# Nanobody mutations against a Latilactobacillus head-tail connector protein

The target was the head-tail connector protein from Latilactobacillus.

Target sequence: MELTNLKNKLAIDSDVFNSMWQLSLDAAEAMIQGAVGSQKPEFYEDNKLYEMAVVMLTDHFFKNRSATTTGNIKETPLGVQSIILQLKPAYRLFKGGGDFGADS

Starting nanobody, numbered sequentially: EVQLVESGGGLVQPGGSLRLSCTTSTSLFLISAMGWYRQAPGKQRELVASILSDGFAFYADSMKGRFTISRDNARNTVFLEMNNLTTEDTAVYYCNARLRKRRGLYESYWGQGTQVTVSS

This is the structural model for those sequences.
């Protein structure tokens, strides 16, 4: 997701925090794709459900920064966790349908 | 383009520790996220830990604070320190690099994997 698209969806019109928004966006995309599936990144192209989860999780990371630089999936908003659960079976079908035990 | 070489796997007893290393052919400044994944026989590849260019790290819940991801930018190397290992940690461990492309897409590169076996 482009940073400009994220800022439009969150109604952000300032450039002051662009580097912090970009880091939060990179974290959100890495975490969601890590939970769903990372071997076929074309699955996420034009995927509106994924985009919604990314916007929500990016906003969460930006607003919830702390002195510790760690996180996990169970500490994410429930709406993001619900979307991840919906994306997992869709990803498996996209990947090839019949190869659930071995990924290529 | 990006080559990843894992090392540090092996056989260890339950309760033991291992340190995995992943060296990249590309500067870590060009990589948006480095990650460790694992795949046990008959299971899907799952995220273990990931670390971003700024040092933000996140972990799968199943790690329970036993694993630590870190990076050495000067050596283009990412580490996974694994402590209090159990037989359920037995898997092939893969290094992954994510590079941000234009249009908000990522390229993903994988190593060949290193075997970790926890057995008494």
């Amino acid at each position: 997701m482009e940073l400009t698209n994220l800022k439009n969806k969150l109604a952000i019109d300032s450039d002051v925090f662009n580097s912090m928004w970009q880091l939060s966006l990179d974290a959100a995309e890495a975490m969601i794709q890590g939970a769903v599936g990372s071997q076929k990144p074309e699955f996420y192209e034009d995927n509106k459900l994924y985009e919604m989860a990314v916007v929500m999780l990016t906003d969460h990371f930006f607003k919830n920064r702390s002195a510790t630089t760690t996180g996990n999936i169970k500490e994410t908003p429930l709406g993001v966790q619900s979307i991840i659960l919906q994306l997992k079976p869709a990803y498996r079908l996209f990947k090839g349908g019949g190869d659930f035990g071995a990924d290529s | 383009e990006v080559q990843l070489v894992e090392s540090g796997g092996g056989l260890v007893q339950p309760g033991g520790s291992l340190r995995l290393s992943c060296t990249t052919s590309t500067s870590l400044f060009l990589i948006s996220a480095m990650g460790w994944y694992r795949q046990a026989p008959g299971k899907q590849r799952e995220l273990v830990a990931s670390i971003l260019s700024d040092g933000f790290a996140f972990y799968a819940d199943s790690m329970k604070g036993r694993f630590t991801i870190s990076r050495d930018n000067a050596r283009n190397t990412v580490f996974l320190e694994m402590n209090n290992l159990t037989t359920e940690d037995t898997a092939v461990y893969y290094c992954n690099a994510r590079l941000r492309k234009r249009r908000g897409l990522y390229e993903s590169y994988w190593g060949q994997g290193t075997q970790v076996t926890v057995s008494s």

All structures were predicted, and every effect on binding was computed from them rather than measured.

## Phe58Leu

Phe58Leu, in CDR2, made the modelled interaction much weaker than in the starting design. Phe58 had packed against target Ala30, Met31 and Gly71, whereas the mutant could not be placed reliably. Leucine may have been too small to cover this nonpolar patch.

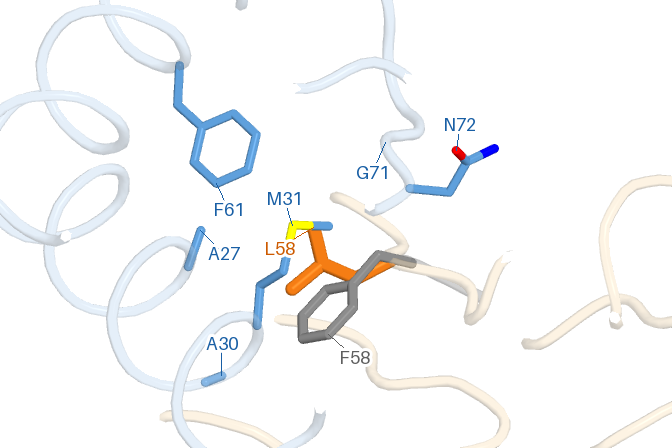
Phe58Leu near target Ala30, Met31 and Gly71, with the old side chain gray, the new one orange and target residues blue. In every panel, a dashed line is a polar contact in that particular model; the description keeps to bonds found in a majority of the models.

## Tyr59Ser and Arg100Lys

Together, Tyr59Ser (CDR2) and Arg100Lys (CDR3) greatly weakened the modelled interaction. Tyr59 had rested on target Thr70 and shared a backbone hydrogen bond with Gly71, while Arg100 had lain against target Gln22 and formed a salt bridge with Asp26. No dependable pose emerged, and this design could not separate the two effects.

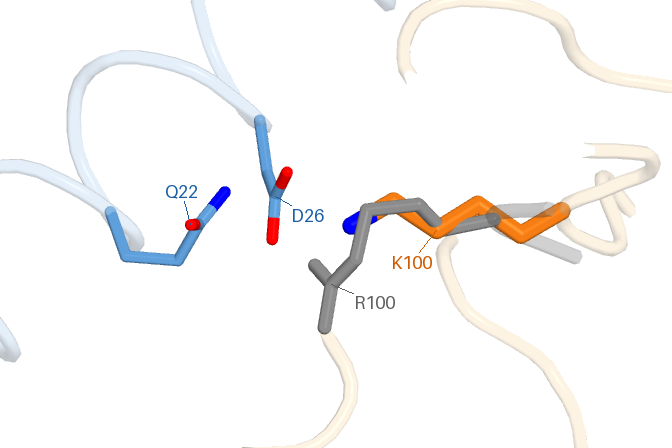
Arg100Lys beside target Gln22 and Asp26.

## Gly104Arg

With Gly104Arg in CDR3, the modelled interaction became weaker. The glycine backbone had hydrogen-bonded to that of target Met1, but the mutant's placement was uncertain. A large side chain may have hindered that close approach.

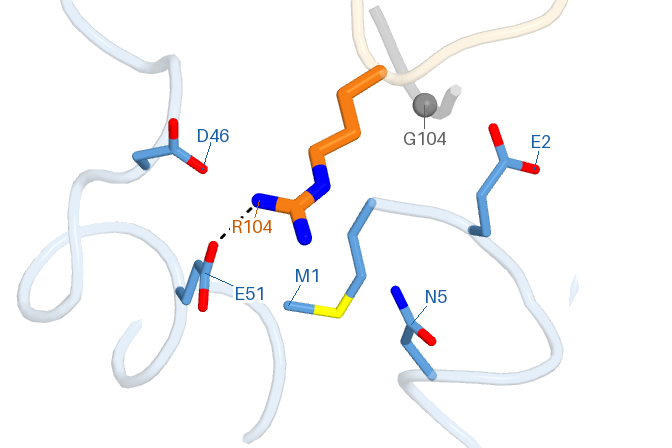
Gly104Arg near target Met1 and Glu2.

## Ala33Ile and Gly55Ser

The design combining Ala33Ile (CDR1) and Gly55Ser (CDR2) had a much weaker modelled interaction. The original residues had only grazed target Ala30 and Thr69, respectively, and the mutant had no reliable pose. Added bulk at either position might have been responsible.

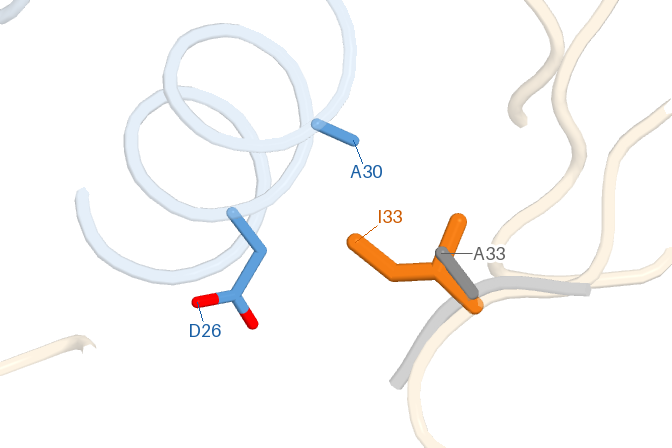
Ala33Ile near target Asp26 and Ala30.

## Arg102Lys

Arg102Lys, in CDR3, strengthened the modelled interaction and became the working design. Arg102 had only brushed target Glu2, and lysine made no consistent contact. Binder Ser32 and Tyr106 gained packing on target Asp26, while binder Tyr59 lost its packing on target Thr70 and binder Arg103 its backbone hydrogen bond to target Glu2. The benefit therefore appeared indirect.

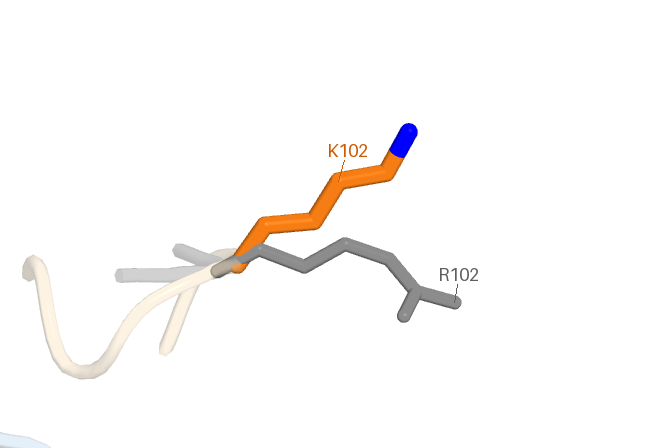
Arg102Lys, with no target residue close enough to be drawn.

## Phe58Tyr

The modelled interaction was far weaker with Phe58Tyr than in the working design. No trustworthy pose replaced the one in which this CDR2 ring met target Ala30, Met31 and Gly71. Tyrosine adds only a hydroxyl, suggesting little tolerance for extra length or polarity.

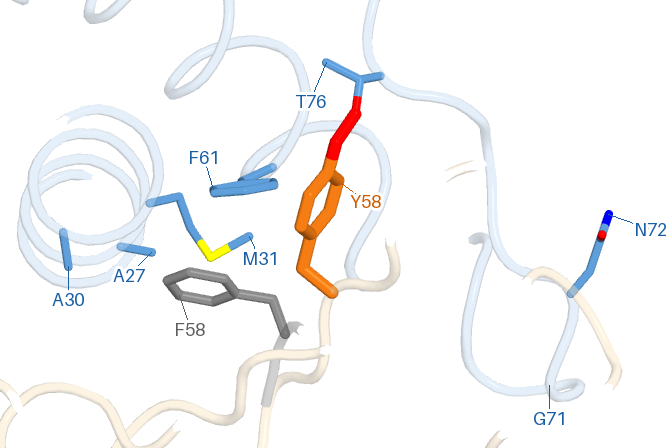
Phe58Tyr near target Ala30, Met31 and Gly71.

## Phe58Met

Phe58Met also left the modelled interaction much weaker. Methionine is nonpolar and flexible, yet gave no reliable arrangement against the target's Ala30 and Met31 patch. Taken with leucine and tyrosine, this suggested a need for the flat, unsubstituted phenyl ring.

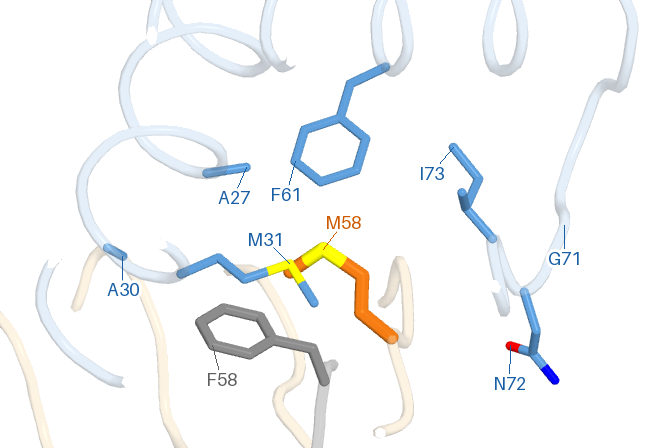
Phe58Met near target Ala30, Met31 and Phe61.

## Tyr59Gly

Tyr59Gly produced a stronger modelled interaction and was carried forward. The CDR2 backbone hydrogen bond to target Gly71 disappeared, and glycine only skimmed target Met31 and Ile73. Binder Gln44, Leu47 and Leu52 gained packing on target Tyr91, Met31 and Leu23, respectively, although binder Tyr37 and Arg98 lost hydrogen bonds to target Ser38 and Gln33. Removing the ring may have let the nanobody settle more favorably against the target's helices.

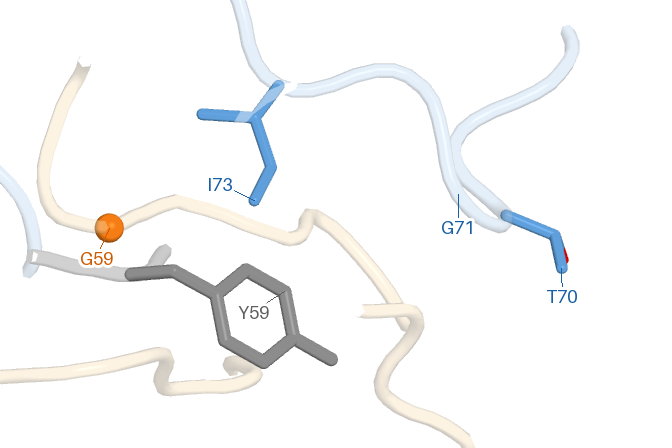
Tyr59Gly near target Thr70, Gly71 and Ile73.

## Ser53Ile

Ser53Ile, in CDR2, left the modelled interaction essentially unchanged and was not retained. Isoleucine packed on target Leu23, which serine had scarcely reached. Other contacts appeared too, including a hydrogen bond from binder Asp61 to target Gln81, but they brought no net benefit.

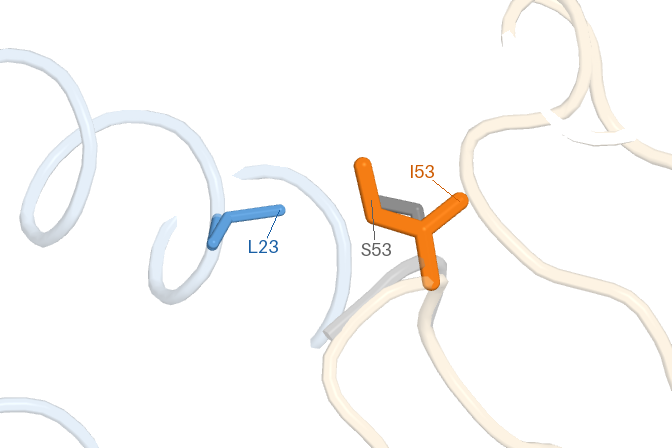
Ser53Ile beside target Leu23.

## Ser32Thr and Ala57Lys

The modelled interaction grew stronger with Ser32Thr (CDR1) and Ala57Lys (CDR2), and both entered the working design. Binder residue 32 exchanged a hydrogen bond to target Asp26 for packing against it, and binder Arg100 also gained packing there. Ala57 had lightly touched target Thr69 and Ile73, and lysine grazed only Ile73. A closer fit around Asp26 was a plausible explanation, but neither mutation was tested alone.

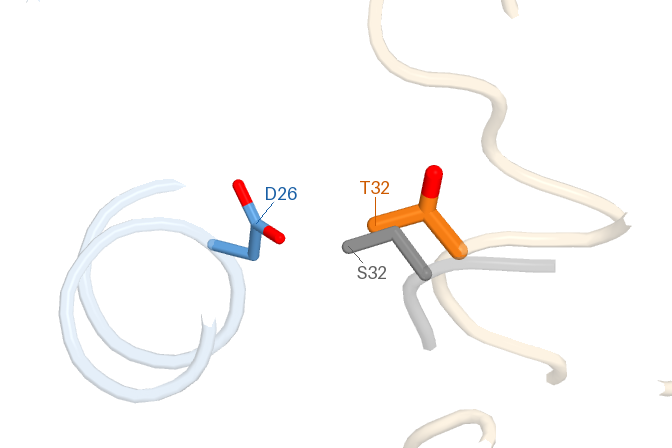
Ser32Thr beside target Asp26.

## Phe56Asn and Lys57Ala

Pairing Phe56Asn with Lys57Ala in CDR2 sharply weakened the modelled interaction. In the working design, Phe56 packed against target Ala27, Phe61 and Arg65, while Lys57 was marginal to the interface. The mutant had no dependable pose. Replacing the ring with a small polar amide was the likelier cause, although it was not isolated.

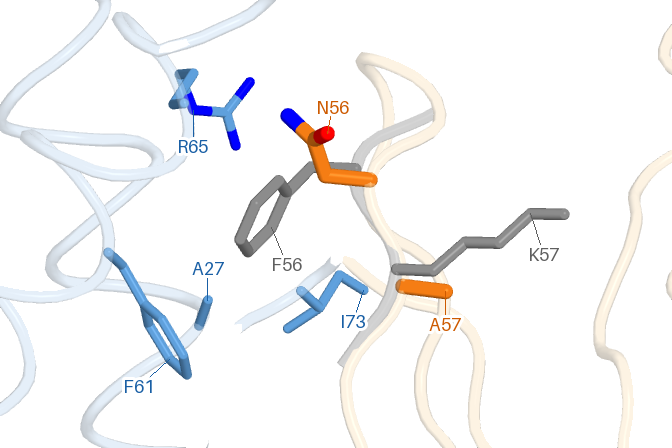
Phe56Asn and Lys57Ala laid onto the earlier design's pose, near target Ala27, Phe61, Arg65 and Ile73.

## Ser53Gly and Arg103Gln

Ser53Gly (CDR2) with Arg103Gln (CDR3) gave a weaker modelled interaction. Binder residue 53 lost its faint contact with target Leu23. Gln103 packed on target Glu2, which arginine had only brushed, and hydrogen-bonded to Gln22 and the Leu3 backbone. However, binder Gly104 lost its backbone hydrogen bond to target Met1, which may have outweighed these gains.

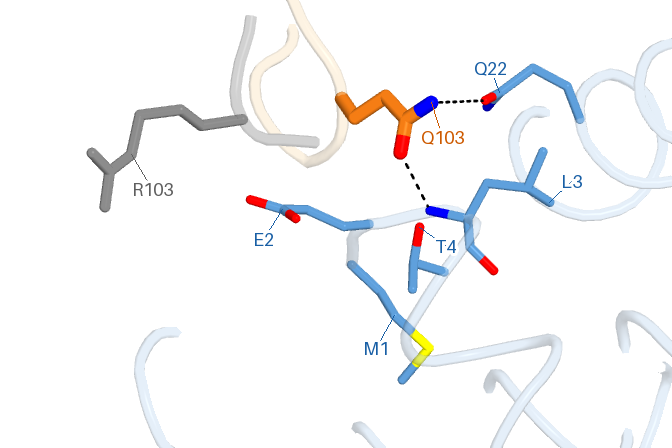
Arg103Gln near target Met1, Glu2, Leu3 and Gln22.

## Phe56Tyr

Phe56Tyr, in CDR2, made the modelled interaction far weaker. Tyrosine still packed on target Ala27 and Arg65 but no longer on Phe61, and new packing of binder Gln44 on target Arg92 did not compensate. The hydroxyl may have kept the ring from seating against its aromatic partner.

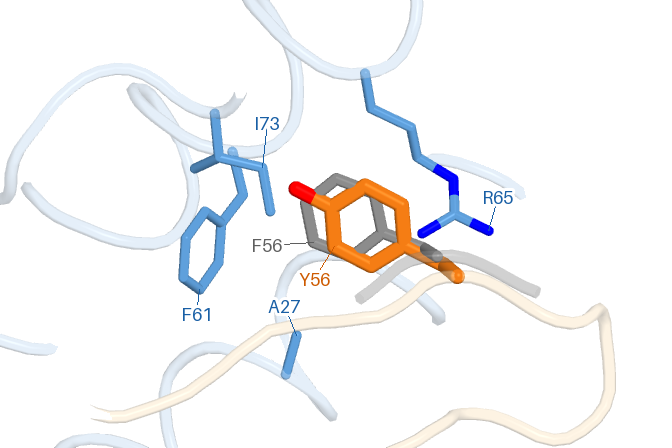
Phe56Tyr near target Ala27, Phe61 and Arg65.

## Arg100Leu and Tyr106Pro

A much weaker modelled interaction followed Arg100Leu and Tyr106Pro in CDR3. Arg100 had supplied the salt bridge to target Asp26, while Tyr106 had hydrogen-bonded to that residue and packed against both it and Glu29. The mutant could not be positioned reliably. Neither replacement can donate a side-chain hydrogen bond, and proline may also have distorted the loop.

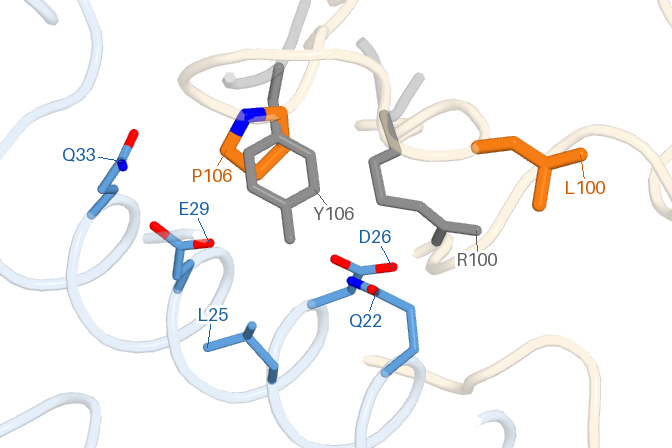
Arg100Leu and Tyr106Pro near target Gln22, Asp26 and Glu29.

## Arg98Lys

Arg98Lys, in CDR3, weakened the modelled interaction substantially. Lysine kept arginine's packing on target Ala30 and added Met31, but the nanobody shifted. Despite new CDR3 contacts, binder Leu47 lost its packing and backbone hydrogen bond with target Gly34, and binder Phe56 left target Ala27. Since charge was conserved, arginine's shape probably helped hold the pose.

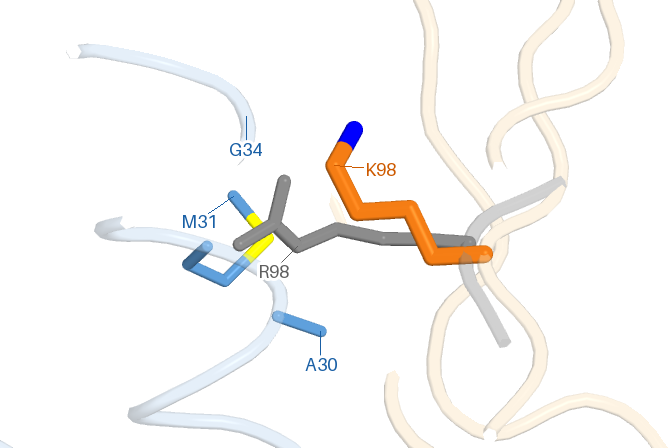
Arg98Lys near target Ala30, Met31 and Gly34, with the old binder laid onto the new pose.

## Arg100Lys

On its own, Arg100Lys made the modelled interaction much weaker. The CDR3 salt bridge to target Asp26 survived, but packing on Gln22 did not. The nanobody moved, gaining some CDR2 contacts while separating binder Leu47 from target Gly34 and binder Leu52 from target Leu23. Arginine's longer reach and broad guanidinium group seemed to matter beyond its charge.

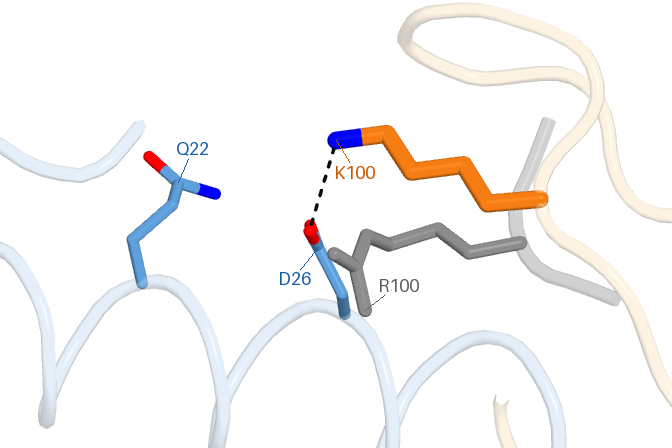
Arg100Lys near target Gln22 and Asp26, with the old binder laid onto the new pose.

## Lys57Arg and Tyr106Asp

With Lys57Arg (CDR2) and Tyr106Asp (CDR3), the modelled interaction became far weaker. Lys57 had only skimmed target Ile73, whereas Tyr106 had engaged target Asp26 and Glu29. No reliable pose was found. Repulsion between aspartate and these acidic residues was a reasonable explanation, though an effect of Arg57 could not be excluded.

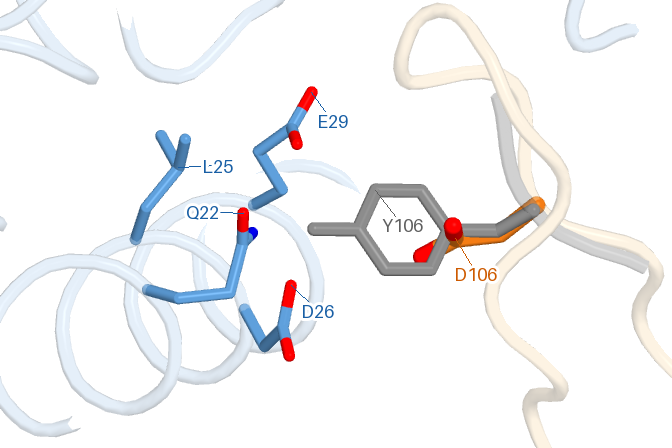
Tyr106Asp near target Asp26 and Glu29.

## Gly59Tyr

Gly59Tyr, a reversion in CDR2, greatly weakened the modelled interaction. Where glycine had just reached target Met31, tyrosine regained packing on Thr70 and the backbone hydrogen bond with Gly71, and added one to Asn72. The pose shifted, costing binder Leu47 its hydrogen bond with target Gly34, and binder Leu52 and Phe58 their packing on target Leu23 and Ala27. Engaging this target loop apparently compromised the fit against the helices.

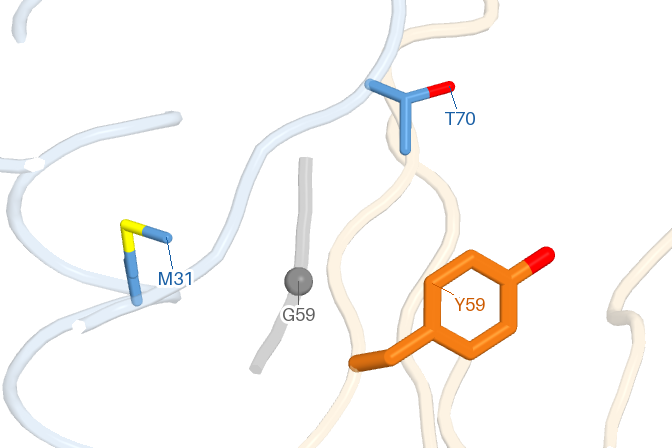
Gly59Tyr near target Met31 and Thr70.

## Final design

The best design carried Ser32Thr, Ala57Lys, Tyr59Gly and Arg102Lys. Its modelled interaction was much stronger than the starting design's, and its interface was predicted with confidence.

Final sequence: EVQLVESGGGLVQPGGSLRLSCTTSTSLFLITAMGWYRQAPGKQRELVASILSDGFKFGADSMKGRFTISRDNARNTVFLEMNNLTTEDTAVYYCNARLRKKRGLYESYWGQGTQVTVSS

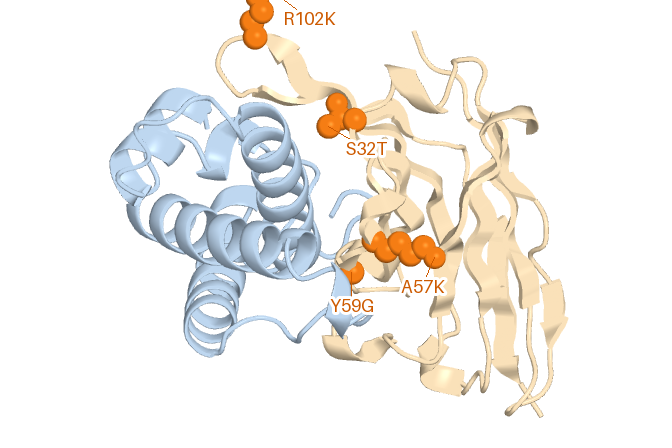
The final complex, with the target pale blue, the binder pale orange and side chains differing from the start as orange spheres.

## What the predictions favored

The predictions favored nonpolar packing along the target helix from Leu23 to Gly34. Binder Phe58 covered target Ala27, Ala30 and Met31, and binder Phe56 met target Ala27, Phe61 and Arg65. No replacement tried matched phenylalanine at either position, even tyrosine. Binder Leu52 and Leu47 flanked these rings, with the Leu47 backbone hydrogen-bonded to target Gly34, and binder Asp54 formed a salt bridge with target Arg65.

The target's acidic Asp26 and Glu29 patch was best served by binder Arg100 and Tyr106, with Thr32 alongside. Arginine was also preferred at binder position 98. Glycine suited binder position 59 and position 104, whose backbone bonded to target Met1, while lysine was favored over arginine at 102, away from the interface.

The predictions argued against lysine at binder positions 98 and 100, tyrosine at 59, arginine at 104 and, less certainly, an acidic residue at 106. Extra contacts were not worth pursuing when they displaced the nanobody from the target's helix.